Q: The target is a phage tail protein from Micromonospora, possibly just one domain of it: MATLTLTKLWINHAGTGAAIAAQSAPGRTRTITTPGQVQTYAAGTRRPIAAGTRDDTYTFTLRLITTAQLDTLTSWIGQPVQIRNDRGLLLHATYFAIDTADIRGEHRYDATITAHTIGPPDEPALVL

The starting nanobody, numbered sequentially along its chain, is: QVQLVESGGGLVQAGGSLTLSCVASGRTSSLKFMGWFRQAPGKEREFVAAILGRHSGTNYADSVKGRFTISRDDAKNTVYLQMNSLKPEETAVYYCAARGTLRISRDPDGFDYWGQGTQVTVSS

A: Everything said here about structure and binding is computed, not measured.

Q: The first trial puts histidine in place of the binder's Thr58, in CDR2. What is the consequence for binding?

A: Predicted binding is unaltered, so the starting design remains the reference. Both side chains only graze the target's Asp71 and Thr74. Elsewhere, the binder's Ser56 gains a hydrogen bond to target Tyr109, while its Leu52 loses packing against target Leu70.

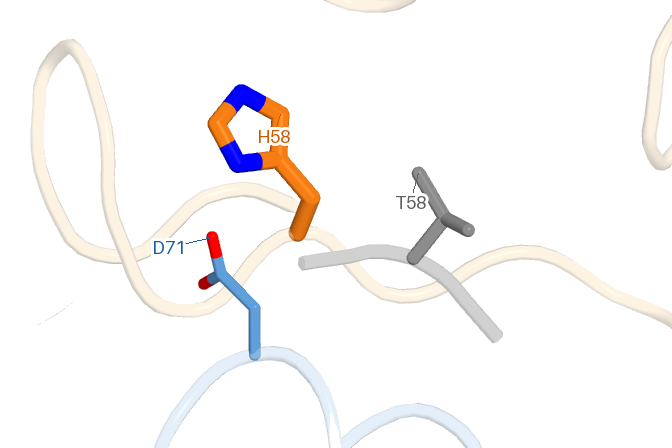
Histidine in place of Thr58 near Asp71, with the old side chain gray, the new one orange and target residues blue. These views use one predicted model apiece and draw its polar contacts as dashes; the text counts only contacts that most of the models share.

Q: With isoleucine in place of Arg106, in CDR3, which binds more tightly, variant or reference?

A: The variant, by prediction, and it becomes the reference. Arginine packs against the target's Ile77 and hydrogen-bonds to its backbone. Isoleucine keeps only the packing, which suggests that a compact hydrocarbon suits this hydrophobic neighbor better than a long, charged chain.

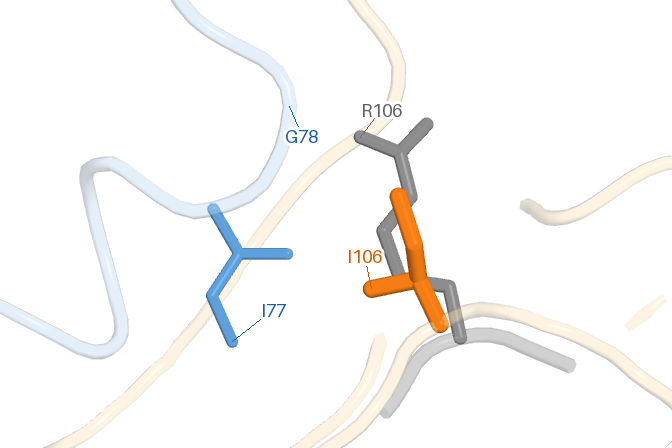
Isoleucine in place of Arg106, beside target Ile77 and Gly78.

Q: Could methionine in place of Leu52, with isoleucine in place of Thr58, tighten the hold?

A: No, the modelled hold is far looser. Both original CDR2 residues merely brush the target around Thr74, yet the variant has no reliable placement. Such light contacts do not explain the loss.

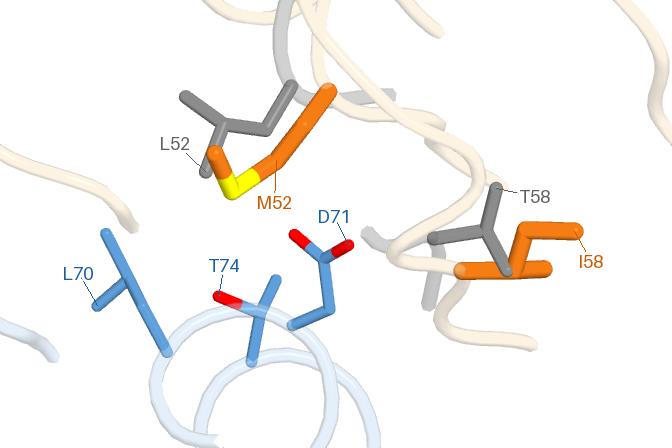
The replacements at 52 and 58, near target Leu70, Asp71 and Thr74.

Q: What follows from arginine in place of Phe33, methionine in place of Ser56 and valine in place of Ile104?

A: Greatly reduced predicted binding, with no dependable bound structure. In the reference, CDR1's Phe33 rests on target Thr74, Ser56 skims Asp71, and CDR3's Ile104 nestles against Leu70, Thr74, Ile77 and Thr100. Valine may underfill that patch, but the three effects cannot be separated.

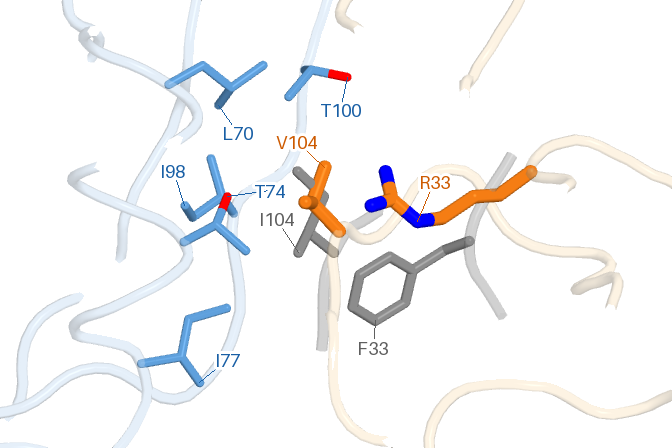
The replacements at 104 and 33, with target Leu70, Thr74, Ile77, Ile98 and Thr100.

Q: How does lysine in place of Ser56 compare with the reference?

A: They look equivalent in the predictions, and the reference stays. Lysine, like serine, only approaches the target's Asp71, forming no salt bridge despite their opposite charges. The binder's His55 also loses its hydrogen bond to target Tyr109.

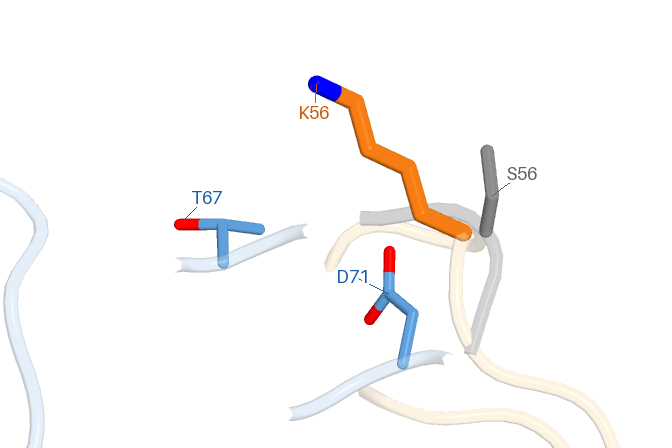
Lysine in place of Ser56, near target Thr67 and Asp71.

Q: Could histidine in place of Gly57, alanine in place of Thr58 and tryptophan in place of Ile106 strengthen the grip?

A: No, the expected grip is looser. Histidine packs against target Thr67, Leu70 and Asp71 but lacks glycine's backbone hydrogen bond to Asp71. Alanine contributes little, and tryptophan reaches Thr74 as well as Ile77. The binder's Asn59 and Leu102 also lose hydrogen bonds to the target backbone, so the added packing apparently fails to compensate.

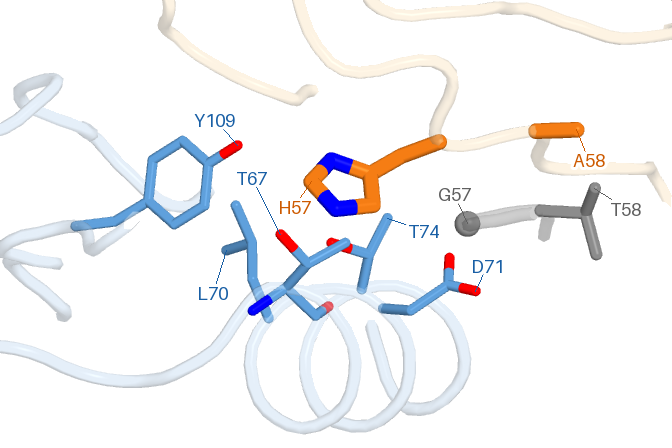
The replacements at 57 and 58, around target Thr67, Leu70, Asp71 and Thr74.

Q: What is the effect of histidine in place of Phe33 and leucine in place of Ile106?

A: Predicted binding falls sharply, and the complex becomes uncertain. The originals pack against target Thr74 and Ile77, respectively. Either histidine's polarity or leucine's different branching could be responsible.

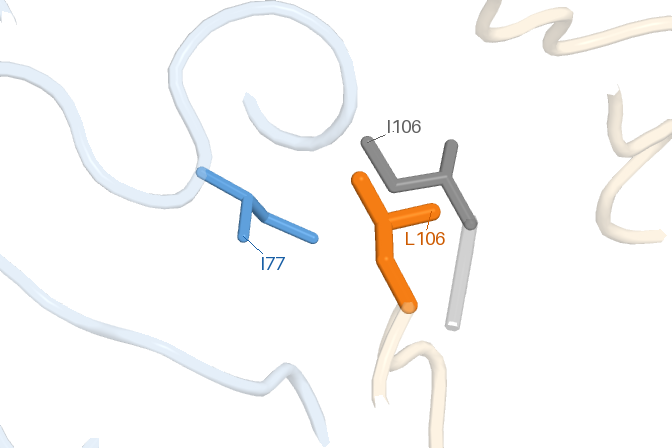
Leucine in place of Ile106, beside target Ile77.

Q: Which binds more tightly, the reference or a variant with threonine in place of Ser105?

A: The reference does, as modelled. Both versions of this CDR3 residue hydrogen-bond to the backbone of target Phe96 and pack against Ala97. The contacts leave the cost of the extra methyl group unexplained.

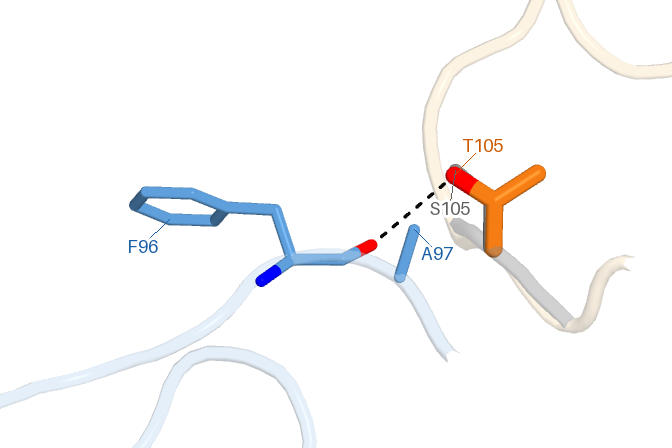
Threonine in place of Ser105, beside target Phe96 and Ala97.

Q: Could glycine in place of Ser56 give a tighter hold?

A: No, a looser one is predicted. Serine's faint contact with target Asp71 disappears. Since lysine is tolerated here, the trouble may be glycine's extra flexibility in the loop.

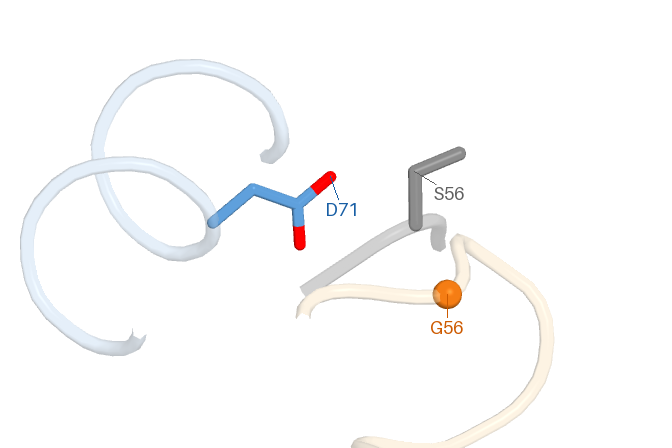
Glycine in place of Ser56, near target Asp71.

Q: What do histidine in place of Ser56 and tyrosine in place of Ile106 do to binding?

A: They reduce computed binding heavily, leaving no trustworthy arrangement. Rings now stand where serine grazes target Asp71 and isoleucine meets Ile77. Crowding is possible, though neither can be singled out.

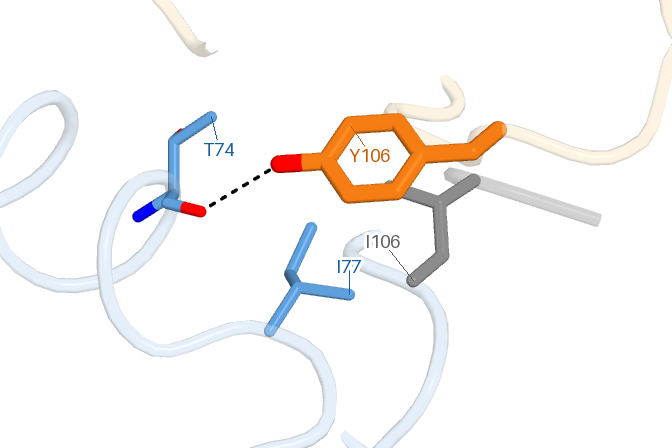
Tyrosine in place of Ile106, near target Thr74 and Ile77.

Q: Take valine in place of Phe33, phenylalanine in place of Leu52 and glutamine in place of His55. Does variant or reference bind more tightly?

A: The reference, by a wide predicted margin; the variant cannot be positioned reliably. In the reference, Phe33 and Leu52 lie by target Thr74, while His55 packs against Thr67 and Asp71 and hydrogen-bonds to Tyr109. Reshaping all three may spoil the fit against the target's helix.

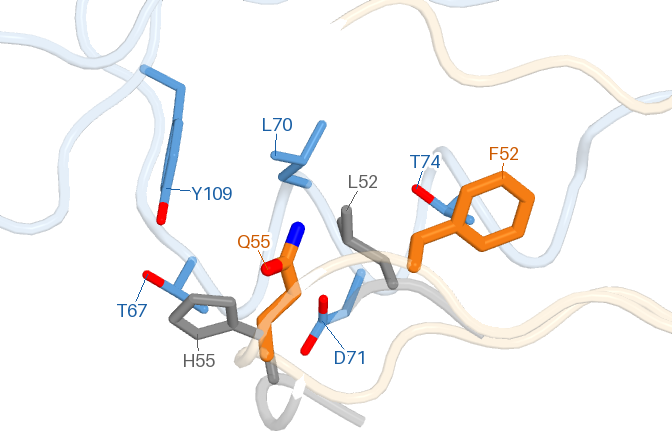
The replacements at 55 and 52, with target Thr67, Leu70, Asp71, Thr74 and Tyr109.

Q: Could methionine in place of Asn59, in CDR2, improve the hold?

A: No, the predicted hold is much looser, with no convincing complex. Asparagine hydrogen-bonds to the backbone of target Thr74, Ser75 and Ile77, at the end of a helix. Methionine has no amide to make such bonds.

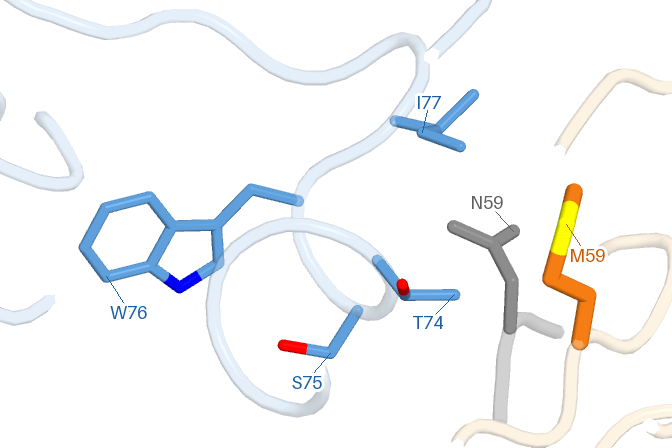
Methionine in place of Asn59, by target Thr74, Ser75, Trp76 and Ile77.

Q: And what results from glutamine in place of Asn59?

A: Greatly reduced binding is predicted, again without a reliable structure. Glutamine keeps the amide but is one carbon longer. Together with methionine, this suggests that the target's backbone needs both asparagine's chemistry and its exact reach.

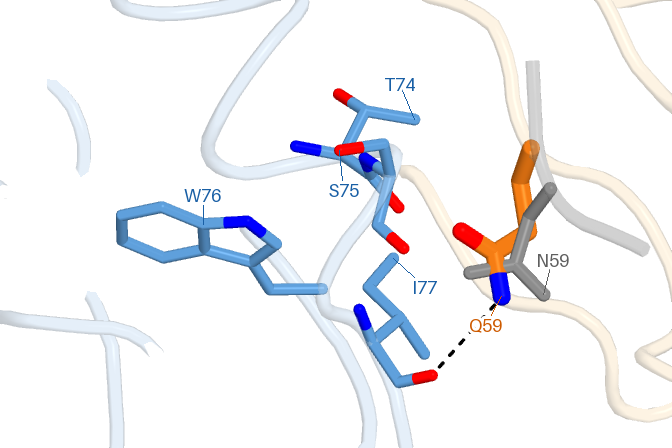
Glutamine in place of Asn59, by target Thr74, Ser75, Trp76 and Ile77.

Q: How does the reference compare with a variant carrying leucine in place of Phe33, lysine in place of Ser56 and arginine in place of Leu102?

A: The variant is predicted to bind more tightly and becomes the reference. In CDR3, Arg102 keeps leucine's packing and backbone hydrogen bonds with target Thr100 and adds a salt bridge to target Asp102. Lys56 only grazes Asp71, and the binder's residues 33 and 104 stop packing on Thr74. The salt bridge is a plausible contributor, but no trial isolates it.

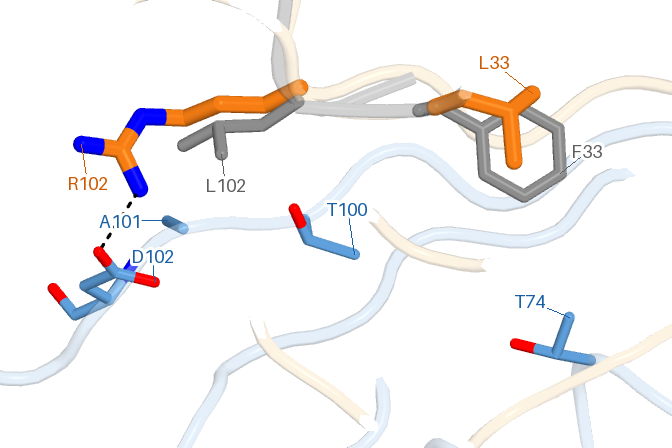
The replacements at 102 and 33, with target Thr74, Thr100, Ala101 and Asp102.

Q: Could leucine in place of His55, with serine in place of Gly100, give a firmer grip?

A: Yes, a firmer one is expected, and this becomes the reference. Leucine gives up histidine's hydrogen bond to target Tyr109, keeps its packing on Thr67 and Tyr109, and adds Leu70, a natural hydrophobic partner. Binder position 100 makes no lasting contact either way, but could affect CDR3's shape, so the credit cannot be assigned.

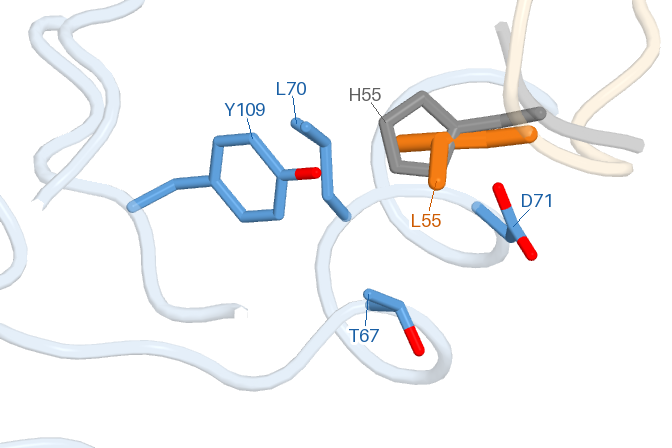
Leucine in place of His55, among target Thr67, Leu70, Asp71 and Tyr109.

Q: What is the consequence of valine in place of the binder's Arg99 and asparagine in place of its Asp109?

A: A large drop in predicted binding. Neither CDR3 position touches the target consistently, before or after, so contacts offer no explanation. The charged originals may help support the loop.

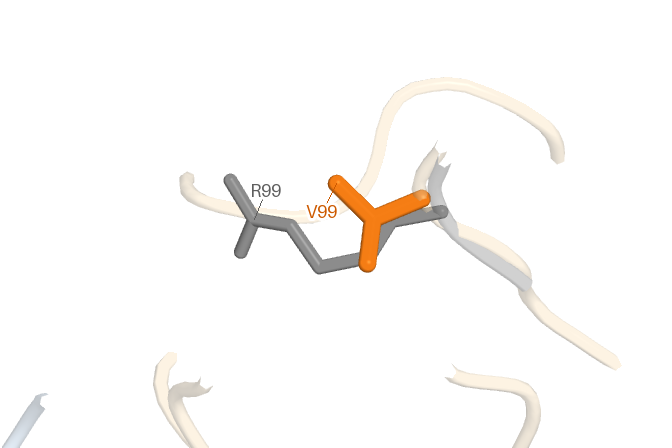
Valine in place of binder Arg99, with no target residue close enough to draw.

Q: With valine in place of Leu55 and glutamate in place of Gly57, which design binds more tightly?

A: The reference, by far, according to the predictions; the variant finds no dependable position. Valine may fall short of leucine's partners, target Thr67, Leu70 and Tyr109. Glutamate brings bulk and negative charge where glycine's backbone bonds to the acidic Asp71. Either could hurt.

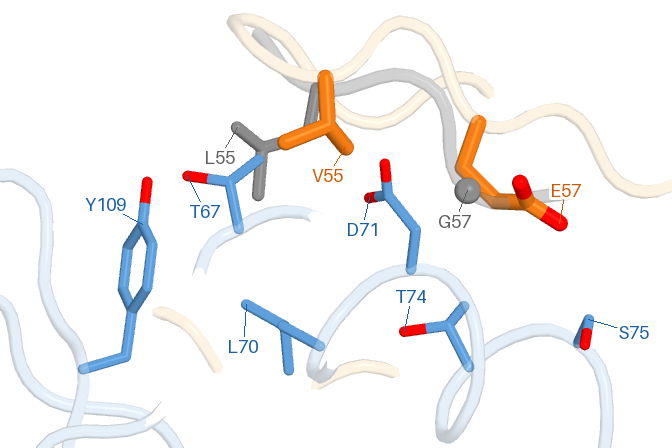
The replacements at 55 and 57, near target Thr67, Leu70, Asp71 and Tyr109.

Q: Could histidine in place of Leu55, serine in place of Lys56 and arginine in place of Ile106 tighten the hold?

A: No, the modelled hold is far looser with these starting residues restored. Histidine only skims target Thr67 and Asp71, losing leucine's packing. Serine bonds to Tyr109 instead of Asp71, and arginine still packs on Ile77. Despite some new contacts elsewhere, the binder's Thr58 and Asn59 lose hydrogen bonds to target Ser75, suggesting that CDR2 sits less well.

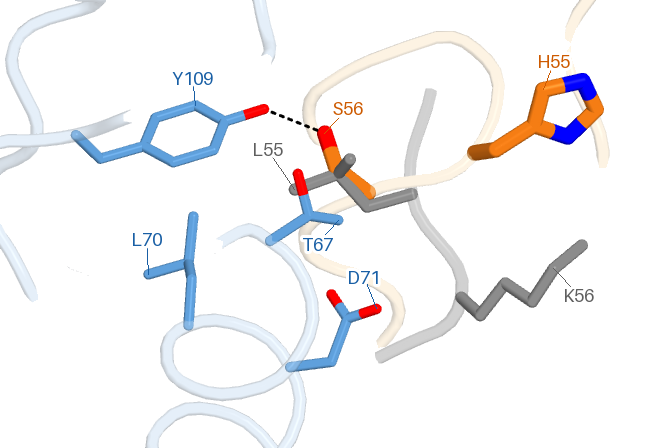
The replacements at 55 and 56, near target Thr67, Leu70, Asp71 and Tyr109.

Q: Which design is best overall?

A: The one carrying Leu33, Leu55, Lys56, Ser100, Arg102 and Ile106. Its interface is confidently modelled, and it is predicted to bind far better than the start: QVQLVESGGGLVQAGGSLTLSCVASGRTSSLKLMGWFRQAPGKEREFVAAILGRLKGTNYADSVKGRFTISRDDAKNTVYLQMNSLKPEETAVYYCAARSTRRISIDPDGFDYWGQGTQVTVSS

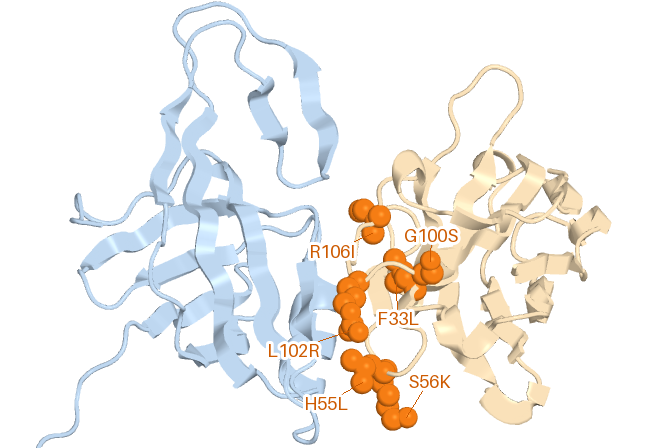
The final complex, with the target pale blue, the binder pale orange and side chains that differ from the start as orange spheres.

Q: What does this target want from a binder?

A: In CDR3, the predictions favor hydrophobic Ile104 against target Leu70, Ile77 and Ile98, Ile106 against Ile77, and small Ser105 by Phe96 and Ala97. The binder's Arg102 and Arg103 pair with target Asp102 and Asp99, while the backbone at 102 and 104 hydrogen-bonds along the target's strand edge.

In CDR2, they favor Leu55 against target Thr67, Leu70 and Tyr109, Leu52 on Thr74, Gly57 beside Asp71, and especially Asn59 bonding to the backbone at the helix end.

They argue against methionine or glutamine at binder position 59, glycine at 56, threonine at 105 and arginine at 106. Larger residues at 57, aromatics at 106 and removing the charges at 99 and 109 also fare badly, though only combined replacements support those warnings.